Nanobody variants against a RelE/ParE family toxin

The nanobody covered a mostly helical surface of a type II toxin-antitoxin system RelE/ParE family toxin from Bacteroidota. Leucines, a valine and a tryptophan from a neighbouring strand made part of that surface hydrophobic, while lysines, an asparagine and a run of acidic residues made the rest polar.

Target sequence: MVEVIWTKKALGQLERAVKYIQDEQGTSYAKIVLNKILDSTELLENHPNIGTIEPLLKHKKSEYRFLVVWSYKIIYRMTKSKVVISRVFHTSRDPKKLKGI

Starting nanobody: QVQLVESGGGMVQPGGSLRLSCAASGFTLSYGYMAWVRRAPGKGPEWVSTIELIFSFTYYADSVKGRFTISRDNAKNTLYLQMNSLKPEDTALYYCARGRGSGSFYNVGGMDYWGQGTQVTVSS

Structure prediction before any mutation:
């Protein structure tokens, strides 16, 4: 079991995604999507390798993987004893959003 | 280290009100879930209410809906439970807990990091 932590960047992206969903599809659906994202990332505590290796980040020192939760891609990396949620963005977004990771 | 300390319990007559507090230290209330759970004498733990910490979405057990209100103050790193129209069946030891995912909306198995509890007694 590893600890799952969120970067400030990833939390901000999550907040904007859920706000967008709330504005576009209502509070009830925003709740469902938020809870699904949080459930999916908490599974990583016991199953940190269930995400797909992120091919655009293969050059990095850390191994980056991603989960897809409906229309949202969640990028994470493993450290020694932690999973670090690094980015959250809509799957239609430009892959260049991974710069600076 | 994570600590949760409940306070605000006491004795009250039926129909009365109490406000419980849960002071958190060792983490901030910035994302995830916090919950109130109660254990009545001779019974197992019962989920009462959950708040989601980014947007303050709230969830309540049917037995308390309309009478109890969960809230938080991020500046004080504190969770609250406002309990109105109290009934004898609300008598219990009340705990706050950190919830792990949507399981924390409906049962206690989805929770970690528990406080010691604060006693609420409703009797005439």
């Amino acid at each position: 079991m590893v600890e799952v932590i969120w970067t400030k960047k990833a939390l901000g992206q999550l907040e904007r995604a859920v706000k967008y969903i709330q504005d576009e599809q209502g509070t009830s659906y925003a709740k469902i999507v938020l809870n699904k994202i949080l459930d999916s990332t908490e599974l990583l505590e016991n199953h940190p390798n269930i995400g797909t290796i992120e091919p655009l980040l293969k050059h990095k020192k850390s191994e980056y993987r991603f989960l897809v939760v409906w229309s949202y891609k969640i990028i994470y990396r493993m450290t020694k004893s932690k999973v670090v949620i690094s980015r959250v963005f809509h799957t239609s977004r430009d892959p260049k959003k991974l710069k600076g990771i | 280290q994570v600590q949760l300390v409940e306070s605000g319990g006491g004795m009250v007559q039926p129909g009365g009100s109490l406000r419980l507090s849960c002071a958190a230290s060792g983490f901030t209330l910035s994302y995830g879930y916090m919950a109130w759970v109660r254990r009545a004498p001779g019974k197992g733990p019962e989920w009462v209410s959950t708040i989601e910490l980014i947007f303050s979405f709230t969830y309540y057990a049917d037995s308390v809906k309309g009478r109890f209100t969960i809230s938080r103050d991020n500046a004080k790193n504190t969770l609250y439970l406002q309990m109105n129209s109290l009934k004898p069946e609300d008598t219990a030891l009340y705990y706050c807990a950190r919830g792990r995912g949507s399981g924390s909306f409906y049962n206690v198995g989805g929770m970690d990091y528990w406080g010691q509890g604060t006693q609420v007694t409703v009797s005439s």

Every structure and effect described here was computed, and none was measured in a lab. Residues are numbered sequentially along each chain, not by an antibody scheme.

In the starting design, the first running best, CDR1 lay against the target's W6, L11, N35 and L38. CDR2 covered helical target residues from E15 to N35, and CDR3 reached the target's N35, D39, E42 and E45.

The Y33Q mutation in CDR1 reduced predicted binding. The tyrosine had hydrogen-bonded to the target's N35 and rested against its L38, and with glutamine the nanobody could not be placed reliably. Glutamine can form hydrogen bonds too, so the ring's reach and flat packing surface were probably what it lacked.

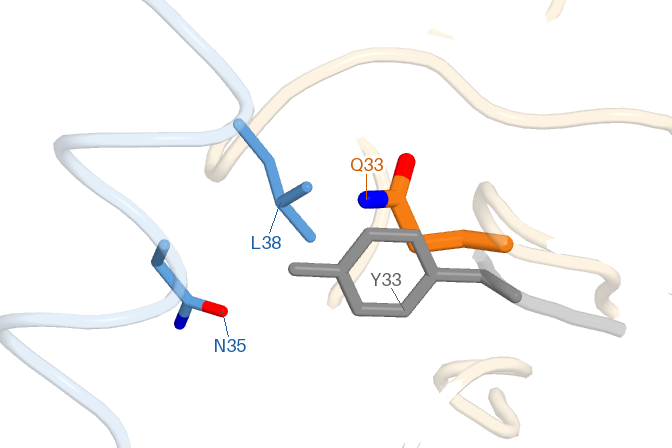
Y33Q beside target N35 and L38, with the old side chain in gray, the new one in orange and the target's residues in blue. In every panel, a dashed line is a polar contact in that particular model; a bond that most other predictions lack is treated as absent in the text.

F105S, in CDR3, left predicted binding essentially unchanged and was not kept. The phenylalanine had leaned on target N35, whereas serine found no lasting partner, and binder Y59 also lost its hydrogen bond to N35. The ring at 105 seemed dispensable, though the contacts did not explain why losing that bond cost nothing.

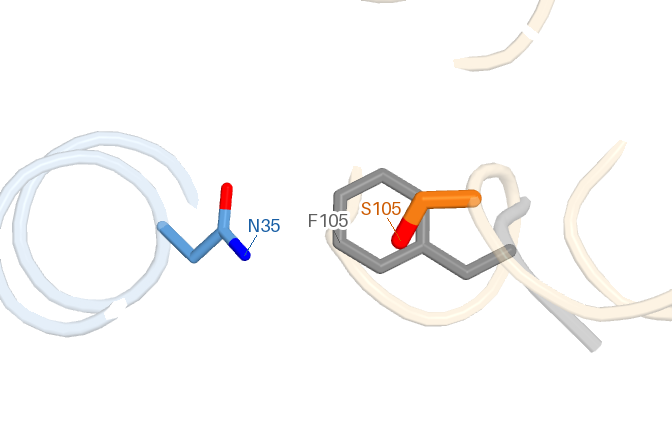
F105S with the target's N35.

The candidate Y31D+Y33F underperformed the starting design in silico. Binder Y31 had covered target W6 and L11, and the hydroxyl of binder Y33 had bonded to target N35. No dependable pose emerged afterwards. Either a carboxylate beside hydrophobic residues or the missing hydroxyl could have been responsible.

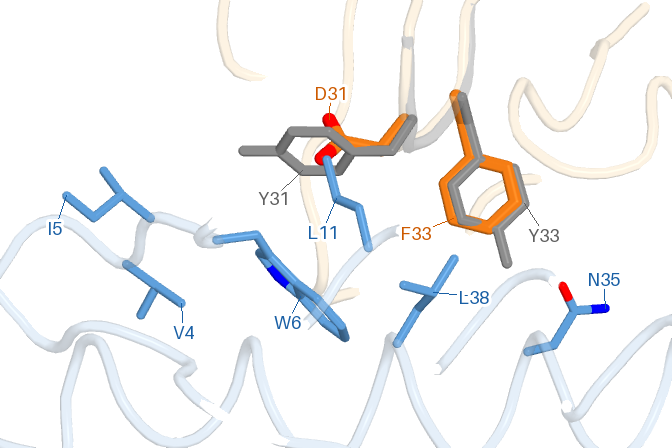
Y31D+Y33F laid onto the earlier design's pose, near target W6, L11, N35 and L38.

With Y31I+I54V, predicted binding was greatly improved, and this candidate became the running best. Binder I31 kept the tyrosine's contacts with target W6 and L11 and added L38. In CDR2, V54 sat against target L14, where isoleucine had met E15, and binder F55 gained a contact with target Q22. Smaller branched side chains may have let the loops settle closer to the hydrophobic surface, but neither mutation was tested alone.

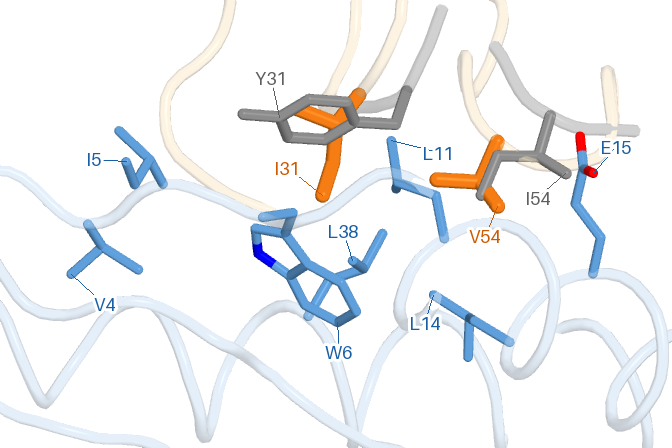
Y31I+I54V among target residues including W6, L11, L14, E15 and L38.

E52I, made on that new background, was predicted to impair binding severely. The CDR2 glutamate had lain against target L34, so a hydrophobic replacement might seem a natural match, yet the isoleucine variant had no reliable pose. Branching near the backbone may have crowded the site, or the carboxylate may have helped organize the binder's loops. The contacts did not settle which.

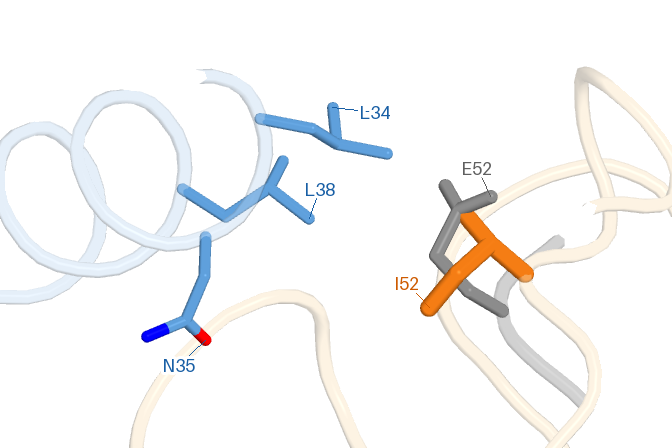
E52I next to target L34, N35 and L38.

F57V fell far below the running best in predicted binding. This CDR2 phenylalanine had nestled among the target's V18, T27, A30, K31 and L34, and with valine no convincing complex formed. Valine is hydrophobic as well, but was probably too short to fill the space that the ring had spanned.

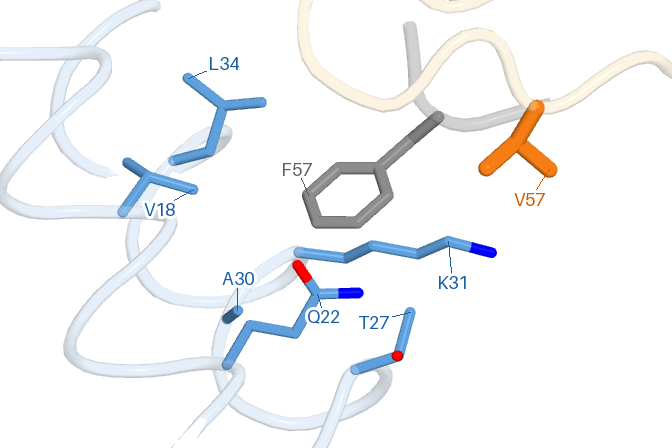
F57V amid target V18, Q22, T27, A30, K31 and L34.

I31T+F55L sharply reduced predicted binding. Binder I31 had touched target W6, L11 and L38, while binder F55 had stretched along target V18, K19 and Q22. The variant's placement was too uncertain to give new contacts. Threonine brought a hydroxyl to a nonpolar patch and leucine offered less surface than the ring, so either could have contributed.

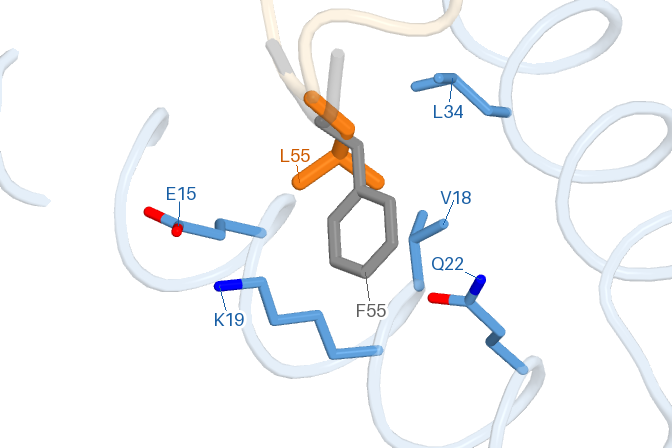
The F55L mutation with target E15, V18, K19, Q22 and L34.

The pair V54Y+F55Y underperformed by a wide margin in silico. The valine had fitted against target L14 and the phenylalanine against V18, K19 and Q22, and the double tyrosine variant found no settled position. A much larger residue at 54 may have held the loop off the helix, although the added hydroxyl at 55 could also have been costly to bury.

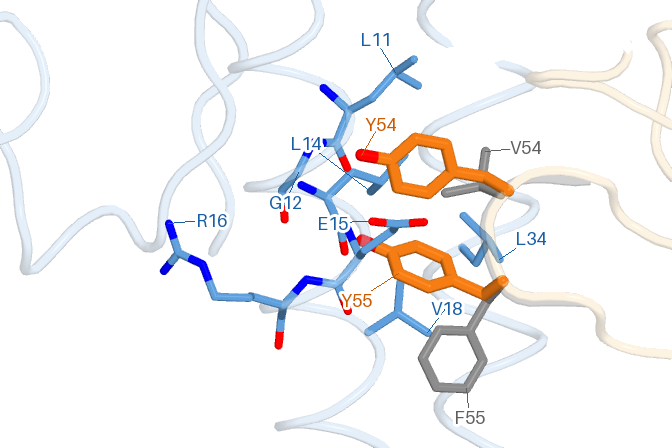
V54Y+F55Y laid onto the earlier design's pose, with target residues including L11, L14, E15 and V18.

F105L was predicted to improve binding and was carried forward, making Y31I+I54V+F105L the running best. In the preceding design, binder F105 no longer held a consistent contact with the target, and the leucine only grazed target N35. Direct contacts therefore did not explain the gain. One possibility is that leucine better suited the bound shape of CDR3.

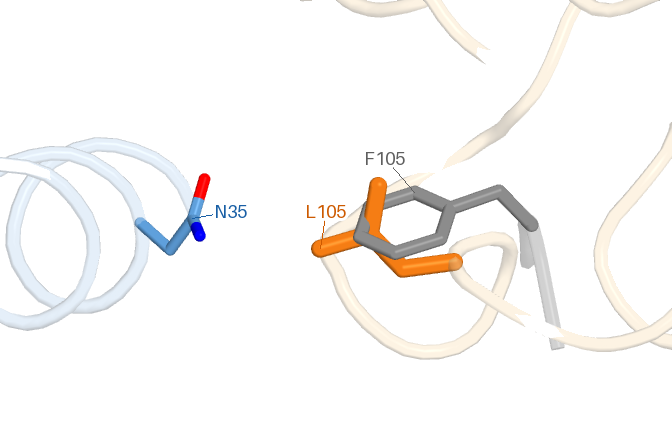
F105L with the target's N35.

Against this running best, F57L+Y59R greatly reduced predicted binding. Binder F57 had occupied the site around target V18, A30 and L34, while binder Y59 had lain along target K31 and hydrogen-bonded to N35. The variant could not be positioned with confidence. Leucine may have filled the ring's site poorly, and arginine would have brought a positive charge close to the target's lysine.

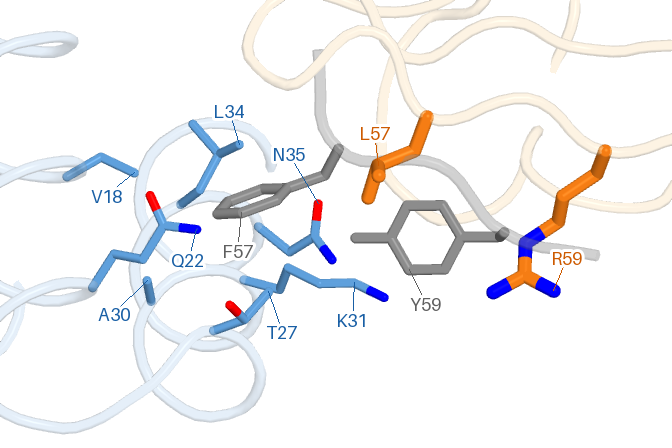
F57L+Y59R near target residues including V18, A30, K31, L34 and N35.

F57K+S102R was predicted to impair binding heavily. Besides removing the ring at 57, it replaced a CDR3 serine that had touched target N35 and held D39 through hydrogen bonds, including one involving backbone. No trustworthy pose remained. Arginine might in principle pair with that aspartate, but its bulk, or a charged lysine in the largely nonpolar site of binder F57, plausibly outweighed any attraction.

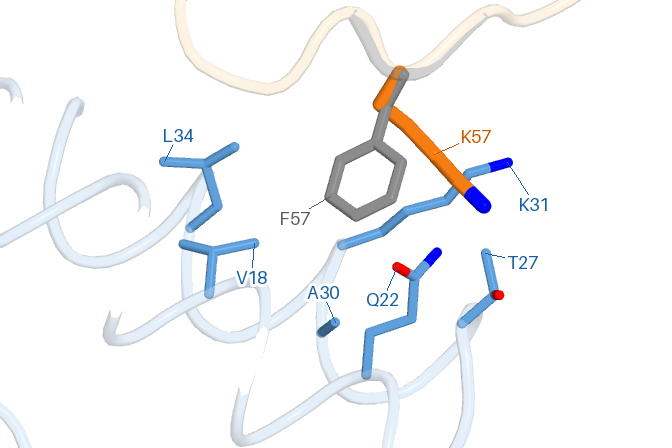
F57K laid onto the earlier design's pose, among target V18, Q22, T27, A30, K31 and L34.

Predicted binding dropped steeply with I31L+F57M. The original residues had engaged the target's W6, L11 and L38 patch and its site around V18 and L34, respectively, and the variant had no well-defined binding mode. Both mutations preserved hydrophobic character, which suggested that shape mattered at one or both positions.

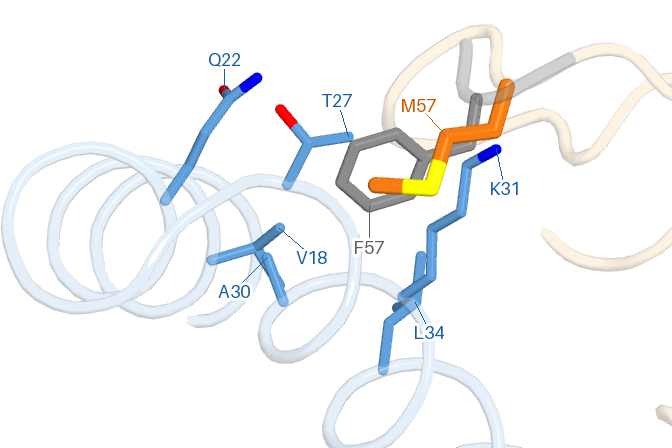
The F57M mutation with target V18, Q22, T27, A30, K31 and L34.

I31M+Y59D strongly underperformed the running best in silico, and its placement on the target was unresolved. Flexible methionine replaced the compact isoleucine against target W6, L11 and L38. Aspartate offered a charge complementary to target K31, but was probably too short to reproduce the tyrosine's packing there and its bond to N35. The two effects could not be separated.

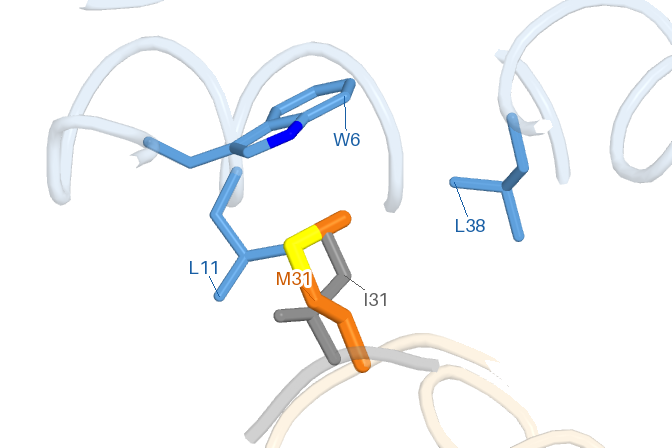
The I31M mutation beside target W6, L11 and L38.

Y59F caused a large reduction in predicted binding. The ring still lay against target K31, but the hydrogen bond to N35 disappeared with the hydroxyl, the only group removed. That pointed to an important role for the hydroxyl in this design. The bond may not be the whole explanation, since F105S had lost it without penalty in the starting background.

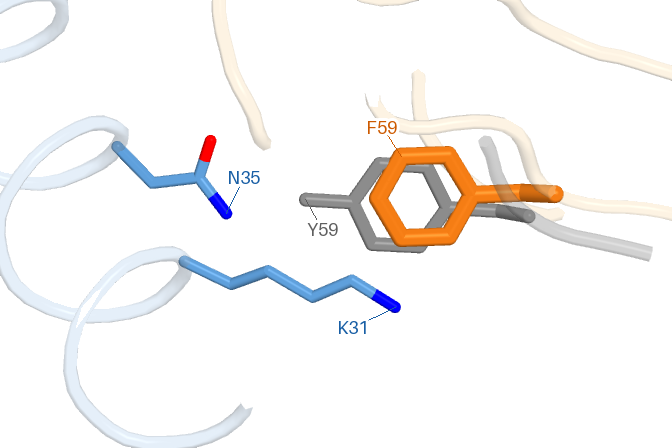
Y59F beside target K31 and N35.

With T58I, in CDR2, predicted binding stayed about the same, and the running best was retained. Threonine had made a backbone hydrogen bond with target K31, which isoleucine merely brushed, and binder G101 lost its backbone hydrogen bond to target E42. These bonds apparently contributed little, or their loss was offset in a way the contacts did not show.

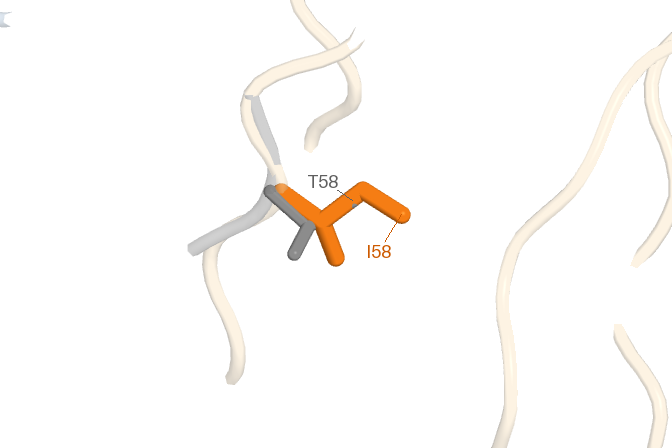
T58I, with no target residue close enough to be drawn.

The candidate I31L+F57T was predicted to impair binding greatly. Binder I31 had packed with target W6, L11 and L38, and binder F57 had bridged target V18 and the stretch from T27 to L34. No credible pose was obtained without them. Small, polar threonine likely left the ring's site underfilled, as valine seemed to, while the leucine's share of the loss remained unknown.

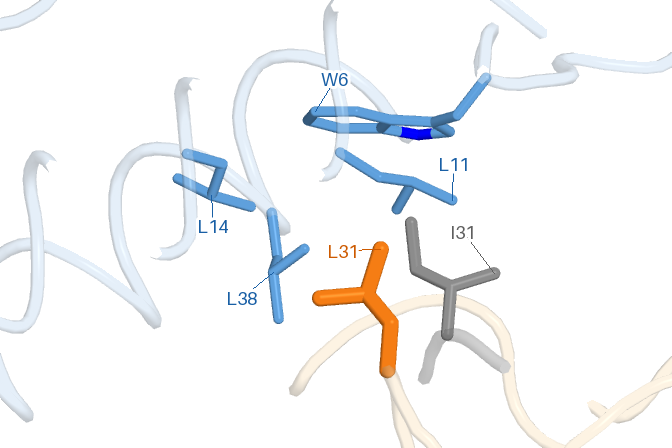
The I31L mutation near target W6, L11, L14 and L38.

F57D+S102K left predicted binding far below that of the running best, with no reliable arrangement of the complex. Aspartate put a short, charged group where the ring had met target V18, A30 and L34, and lysine replaced the serine bonded to target D39. Loss of the ring could have sufficed, so this candidate said little about a positive charge at 102 alone.

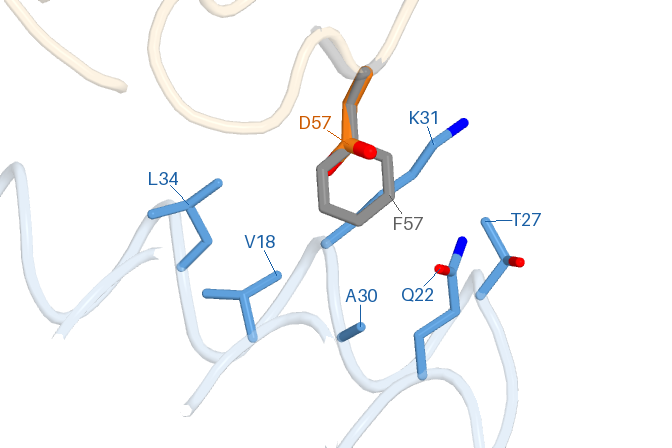
F57D laid onto the earlier design's pose, with target V18, Q22, T27, A30, K31 and L34.

The best design of the series was Y31I+I54V+F105L. It far outperformed the starting design in silico, and its predicted interface was moderately confident.

Its sequence: QVQLVESGGGMVQPGGSLRLSCAASGFTLSIGYMAWVRRAPGKGPEWVSTIELVFSFTYYADSVKGRFTISRDNAKNTLYLQMNSLKPEDTALYYCARGRGSGSLYNVGGMDYWGQGTQVTVSS

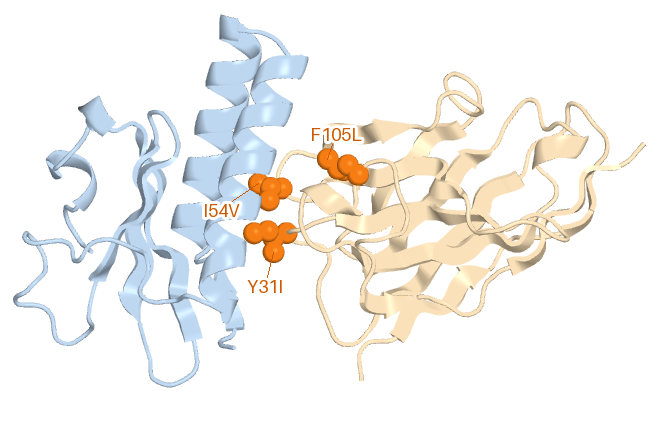
The whole final complex, with the target in pale blue, the binder in pale orange and the side chains that differ from the start as orange spheres.

On this target, the predictions favored closely fitted hydrophobic side chains with polar contacts alongside. Binder position 57 called for phenylalanine against target V18, T27, A30, K31 and L34. Every candidate that replaced it fared far worse, although only F57V isolated the position. Isoleucine at 31, against target W6, L11 and L38, and valine at 54, against target L14 and E15, were favored as a pair. Phenylalanine at 55 covered target E15, V18, K19 and Q22, and was preferred on the evidence of double mutations only.

Around the target's N35, the predictions favored tyrosines at binder positions 33 and 59, each supplying a ring for packing and a hydroxyl for hydrogen bonding. At 52 they preferred glutamate to isoleucine, despite the neighbouring target leucines. In CDR3 of the best design, R100 formed salt bridges with target E42 and E45, G101 bonded to target E42, and S102 bonded to target D39, but none was mutated alone. Binder positions 58 and 105 tolerated change, with leucine favored at 105.

The predictions argued against shrinking or charging binder position 57, removing the ring at 33 or the hydroxyl at 59 and, less certainly, placing polar residues at 31 or bulk at 54. Candidates that offered a complementary charge or a similar hydrophobicity still lost predicted binding when they gave up side chains that already fitted this surface.